Interviewer: The target is a bacterial flavodoxin-like domain-containing protein, possibly just one domain of it.

Target sequence: MEKKFLVVFYSRTGTTKKIAEEISHLLQCDIEEIIDNKDRSGIKGFMTGGRDAMARNLTEIKEIIKNPGDYDIVVIGTPVWAANMTPAIRTYISNNKEKVKQVAFFCTTGGTGIDKTFLEMEVLCGKQPIATFSATARQVKTNKYDLREFIEKLK

Starting minibinder, 68 residues: NRELTPEEDERLMRVYKEAQRLAQAGRSDDAIRLAEEAERNAESEAERETARDMVEFFKAMGPFLKSQ

Predicted starting complex, target first:
Amino acid sequence: MEKKFLVVFYSRTGTTKKIAEEISHLLQCDIEEIIDNKDRSGIKGFMTGGRDAMARNLTEIKEIIKNPGDYDIVVIGTPVWAANMTPAIRTYISNNKEKVKQVAFFCTTGGTGIDKTFLEMEVLCGKQPIATFSATARQVKTNKYDLREFIEKLK
Amino acid sequence: NRELTPEEDERLMRVYKEAQRLAQAGRSDDAIRLAEEAERNAESEAERETARDMVEFFKAMGPFLKSQ
């Protein structure tokens, strides 16, 4: 039986989106971008976003289209803000953890905070991820990353 | 006035990105000093208040930005 996957991600500047789209292509699966209704752009948006992530604050997100309960594995992606998931991803997980069956995580980072981010996501989900993947923004921009092991663990 | 002009926002964003690079390299004091310089050089009250907020941001966030 083939597993049914959903890729869910938040991205402010497109770095996480690039990885999410590649994972969705490799798995040949559905994808949904989570939209934060709060403006996270500009200098004030960057700083308030980091503070909200550090404080574990929720946000308002646009109503989701794809029901995570319809999938066997939900692959959840976030940029790392202040060694944590973004408020949008925290809100998505908080709202949907009872519907999600199995999870995998990925993140994009400036260079730090990977382990804490995945731990925060695992604790919030109440589920151990099947696999994790991370890359720095530089690795993503230069295409110096390899998703093969991550995809193999999911299948 | 509470809103930044696009020019002020972009100027502060450039400072933020450089301060972040310094903090990630373990140079949090240099990141803070760069934000303090932006506060001193601010051309409006809105820019100055935002740059001061950036100083406090890097004081609080520096440990979370360091390479592990």

Where is the site?

Designer: It spans a mostly helical stretch of the target from Gly42 to Met54, loops around Ala82 and Thr112, and Lys116. All structures and binding effects here are computed predictions, not measurements.

Interviewer: The starting design is our reference until a variant beats it. What does the binder mutation Leu65→Gln do?

Designer: Predicted affinity falls. Leu65, in helix 3, only grazes target Thr112, and glutamine finds no lasting contact. Binder Phe57 also loses target Met47, so the leucine may support the interface indirectly.

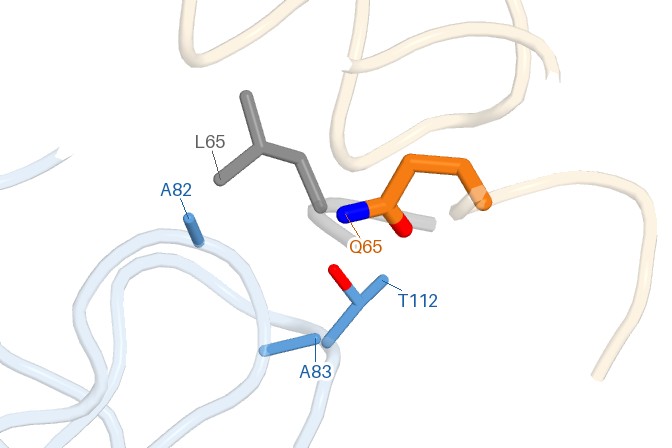
Leu65→Gln near target Ala82, Ala83 and Thr112, with the old side chain gray, the new one orange and target residues blue. Only one of the repeated predictions is pictured each time, with dashes for its possible hydrogen bonds; some don't hold up in repeat predictions, and the text doesn't count them.

Interviewer: And Met61→Gly, in the same helix?

Designer: It is predicted to bind far more weakly. Met61 rests against target Gly50, Met54 and Ala82, a surface that glycine has no side chain to cover. The pose shifts, and binder Phe64 loses target Met54, suggesting that the methionine helps seat the helix.

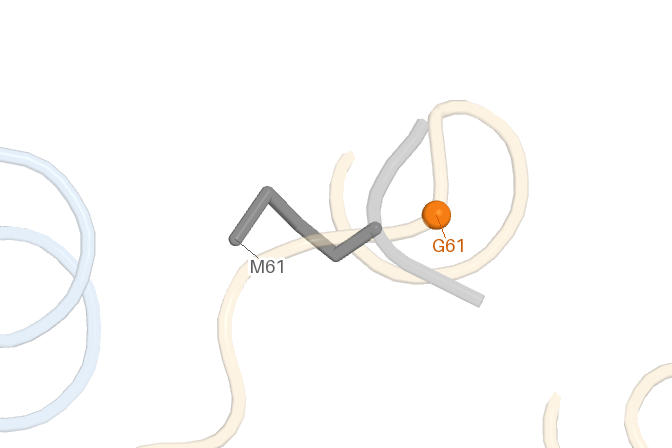
Met61→Gly, with the old binder laid onto the new pose.

Interviewer: What about Phe57→Asp with Leu65→Thr?

Designer: The pair comes out behind in the prediction. Phe57 lies against target Met47 and Arg51; aspartate forms a salt bridge with the arginine but gives up the methionine. Thr65 has no stable target contact. Lost hydrophobic surface may outweigh the new charge pair, though neither mutation is isolated.

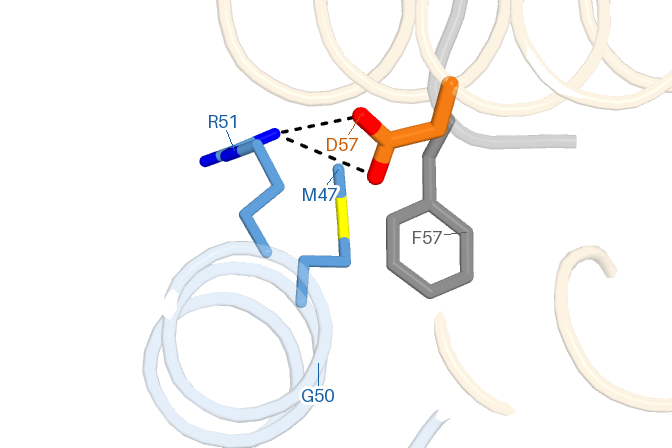
Phe57→Asp beside target Met47, Gly50 and Arg51.

Interviewer: How does Gln24→Glu fare, in helix 1?

Designer: Predicted affinity rises, and this variant becomes the reference. The side chain moves from skimming target Gly110 to skimming Thr112. Meanwhile binder Phe57 gains target Gly50, and binder Met61 loses target Met54. These small changes don't clearly explain the gain.

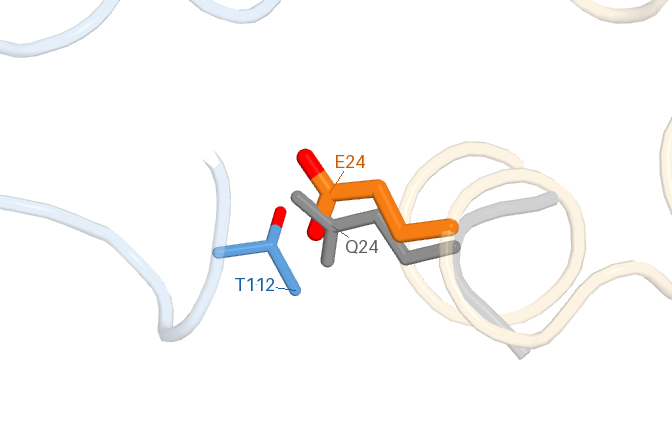
Gln24→Glu near target Thr112.

Interviewer: What happens with Leu4→Glu, in the opening loop?

Designer: It is predicted to weaken binding. Leucine brushes target Ile43 and Lys44, whereas glutamate forms a salt bridge with Lys44. However, binder Asp53 loses target Met47 and its bridge to Arg51, and binder Asp9 loses target Gly42. The new bridge may not repay those losses.

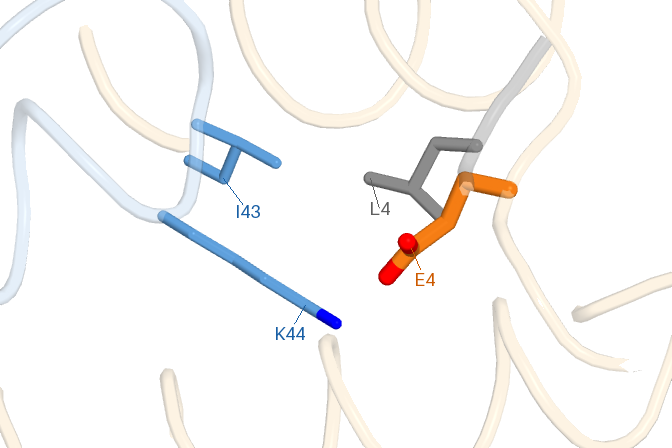
Leu4→Glu beside target Ile43 and Lys44.

Interviewer: And Phe64→Leu, in helix 3?

Designer: Predicted affinity falls sharply. The ring spans target Met54 and Ala82, while leucine reaches only Met54. Binder Asp53 again loses target Met47 and its salt bridge. Both side chains are hydrophobic, so the ring's reach and flat shape probably matter.

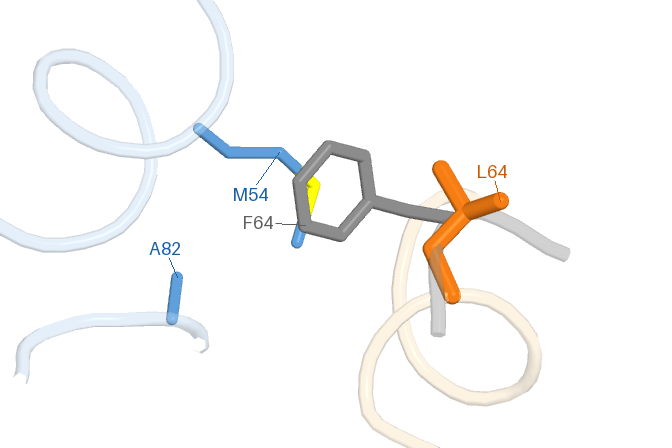
Phe64→Leu beside target Met54 and Ala82.

Interviewer: Suppose the binder takes Met54→Leu and Phe64→Tyr together?

Designer: That variant is predicted to bind more tightly, and both mutations join the reference. Tyr64 keeps the ring against target Met54 and Ala82 and adds a hydrogen bond to the Ala82 backbone. The binder's own residue 54, in helix 3, keeps target Met47 but lets go of Ile43. The hydrogen bond is a plausible contributor, but the credit can't be divided.

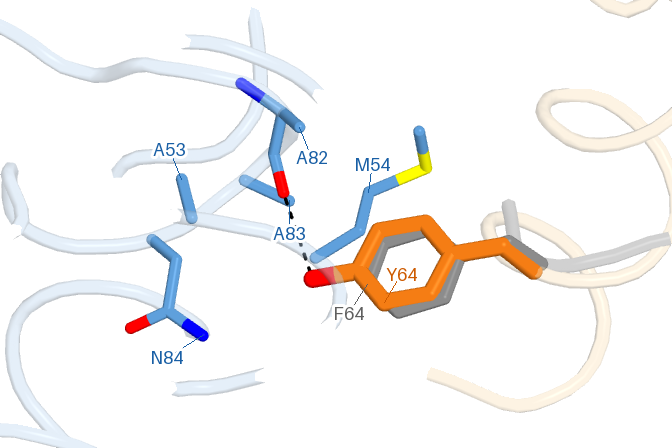
Phe64→Tyr among target Met54, Ala82, Ala83 and Asn84.

Interviewer: What does Gln68→Glu do at the binder's tail?

Designer: It comes out behind in the prediction. Gln68 leans on target Lys116, with a hydrogen bond involving backbone. Glutamate hardly reaches that lysine despite its opposite charge, and binder Tyr64 loses its hydrogen bond to target Ala82. This end of the binder seems less well seated.

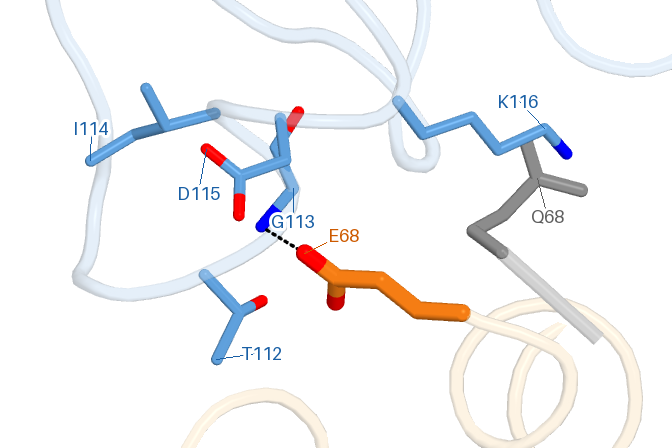
Gln68→Glu near the target stretch from Thr112 to Lys116.

Interviewer: How about Phe57→Tyr?

Designer: This mutation is predicted to strengthen binding and is carried forward. Either ring covers target Met47, Gly50, Arg51 and Met54. Binder Asp53 regains its salt bridge to target Arg51, and binder Leu4 settles against target Lys44, though helix 1 loses some contact. The hydroxyl may suit the polar surroundings of the arginine, but it shows no hydrogen bond to the target.

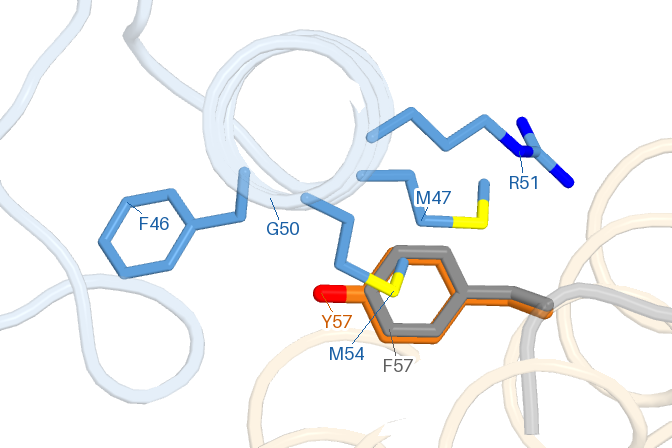
Phe57→Tyr among target Met47, Gly50, Arg51 and Met54.

Interviewer: And Met13→Ile combined with Tyr57→Phe?

Designer: Predicted affinity falls. In helix 1, isoleucine meets target Gly42, Ile43 and Phe46 just as methionine does, and position 57 also keeps its partners. Undoing the favorable tyrosine probably contributes, which leaves the isoleucine's own effect unknown.

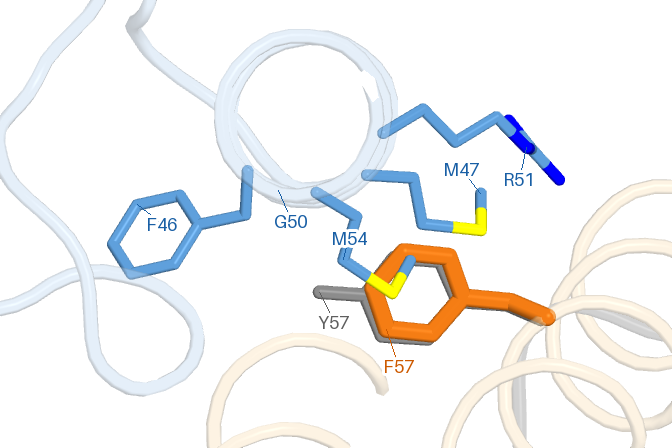
Tyr57→Phe among target Met47, Gly50, Arg51 and Met54.

Interviewer: What about Asp9→Arg, early in helix 1?

Designer: It comes out far behind in the prediction, and the binder can't be placed reliably. Asp9 nestles against target Gly42 and Ile43 and hydrogen-bonds to the Ile43 backbone. A short carboxylate suits the exposed amides at the start of a helix, where a long, positive arginine probably cannot substitute.

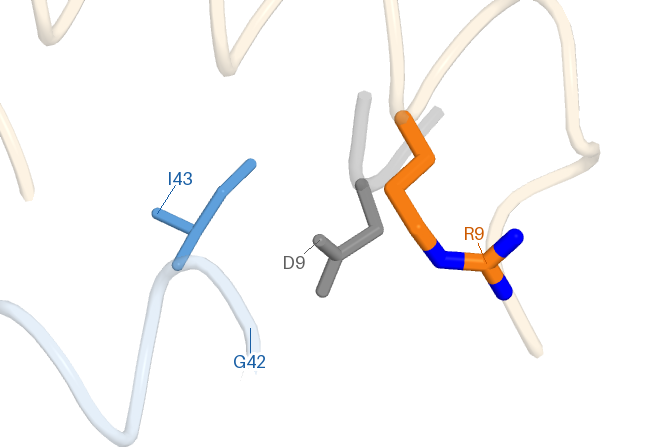
Asp9→Arg near target Gly42 and Ile43.

Interviewer: How does Leu65→Gly compare with the reference?

Designer: Predicted affinity falls steeply. Leucine makes only glancing contact with target Ala83, yet with glycine the pose shifts, and binder Tyr64 loses target Met54 and its hydrogen bond to Ala82. Removing bulk and adding flexibility may unsettle this end of helix 3.

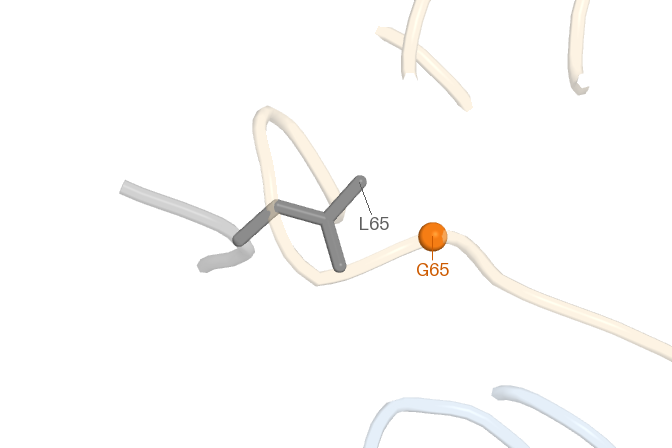
Leu65→Gly, with the old binder laid onto the new pose.

Interviewer: And Glu56→Asp, also in helix 3?

Designer: Predicted affinity is essentially unchanged, so the reference keeps glutamate. Either acid just skirts target Arg51, which may be why length matters little.

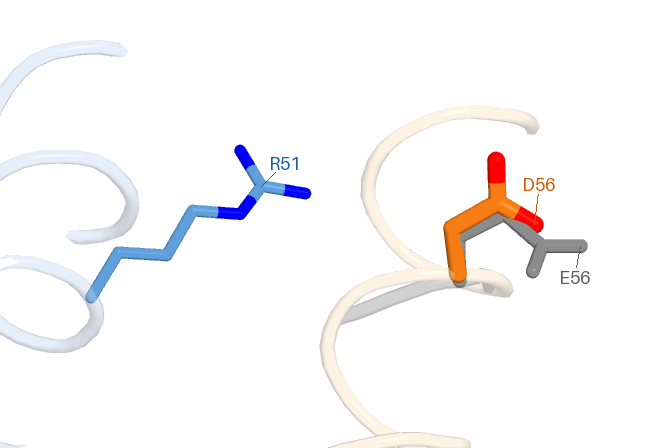
Glu56→Asp near target Arg51.

Interviewer: What does Tyr16→Arg do in helix 1?

Designer: The variant is predicted to bind much more weakly. Arginine still reaches target Ile43 and Phe46, but binder Met13 loses that phenylalanine. A flexible, charged side chain probably covers this hydrophobic patch less well than a ring, even with the same neighbors.

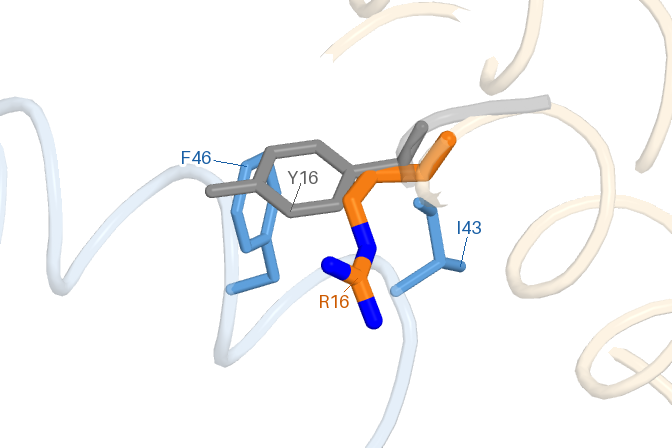
Tyr16→Arg beside target Ile43 and Phe46.

Interviewer: What about Tyr57→Met with Tyr64→Phe?

Designer: Together they are predicted to weaken binding greatly. Met57 keeps target Met47 but loses Gly50, Arg51 and Met54, while Phe64 lacks the hydroxyl that bonds to target Ala82. Between them, binder Met61 loses target Met54 and Ala82. Either mutation could contribute.

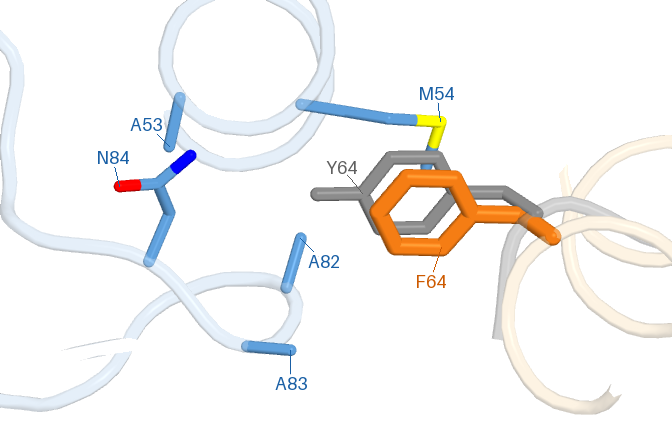
Tyr64→Phe among target Met54, Ala82, Ala83 and Asn84.

Interviewer: And Asp9→Thr with Tyr16→Phe?

Designer: Predicted affinity falls a long way. Thr9 loses target Gly42 and the hydrogen bond to Ile43, which it now scarcely reaches. Phe16 keeps target Phe46 but loses Ile43. Both changes loosen contact around the same isoleucine, a likely cause, though their shares are unknown.

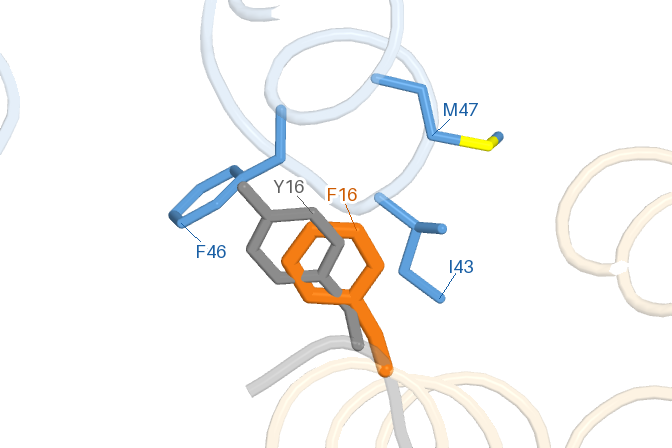
Tyr16→Phe beside target Ile43, Phe46 and Met47.

Interviewer: Which design is best overall?

Designer: The one carrying Gln24→Glu, Met54→Leu, Phe57→Tyr and Phe64→Tyr. It comes out far ahead of the start in the prediction, with a confidently modeled interface.

Final sequence: NRELTPEEDERLMRVYKEAQRLAEAGRSDDAIRLAEEAERNAESEAERETARDLVEYFKAMGPYLKSQ

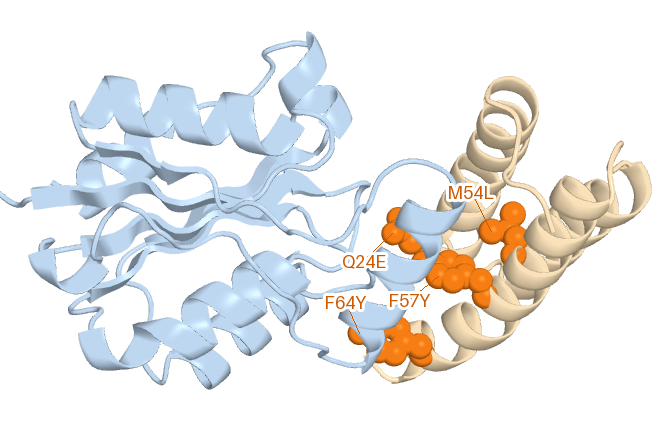
The final complex, with the target pale blue, the binder pale orange and side chains that differ from the start as orange spheres.

Interviewer: So what does this target want from a binder?

Designer: On helix 1, the predictions favor aspartate at position 9 to meet the backbone of target Ile43, with Met13 and an aromatic Tyr16 covering target Ile43 and Phe46. Binder Glu24 is favored too, for unclear reasons.

On helix 3, they favor tyrosine at 57 across target Met47, Gly50, Arg51 and Met54, a hydrophobic methionine at 61, and a ring at 64, where tyrosine can also bond to the backbone of target Ala82. Beyond these, they favor keeping binder Leu65 and Gln68.

They argue against glycine at binder positions 61 and 65, arginine at 9 and 16, and acids at 4 and 68, however inviting the nearby target lysines look.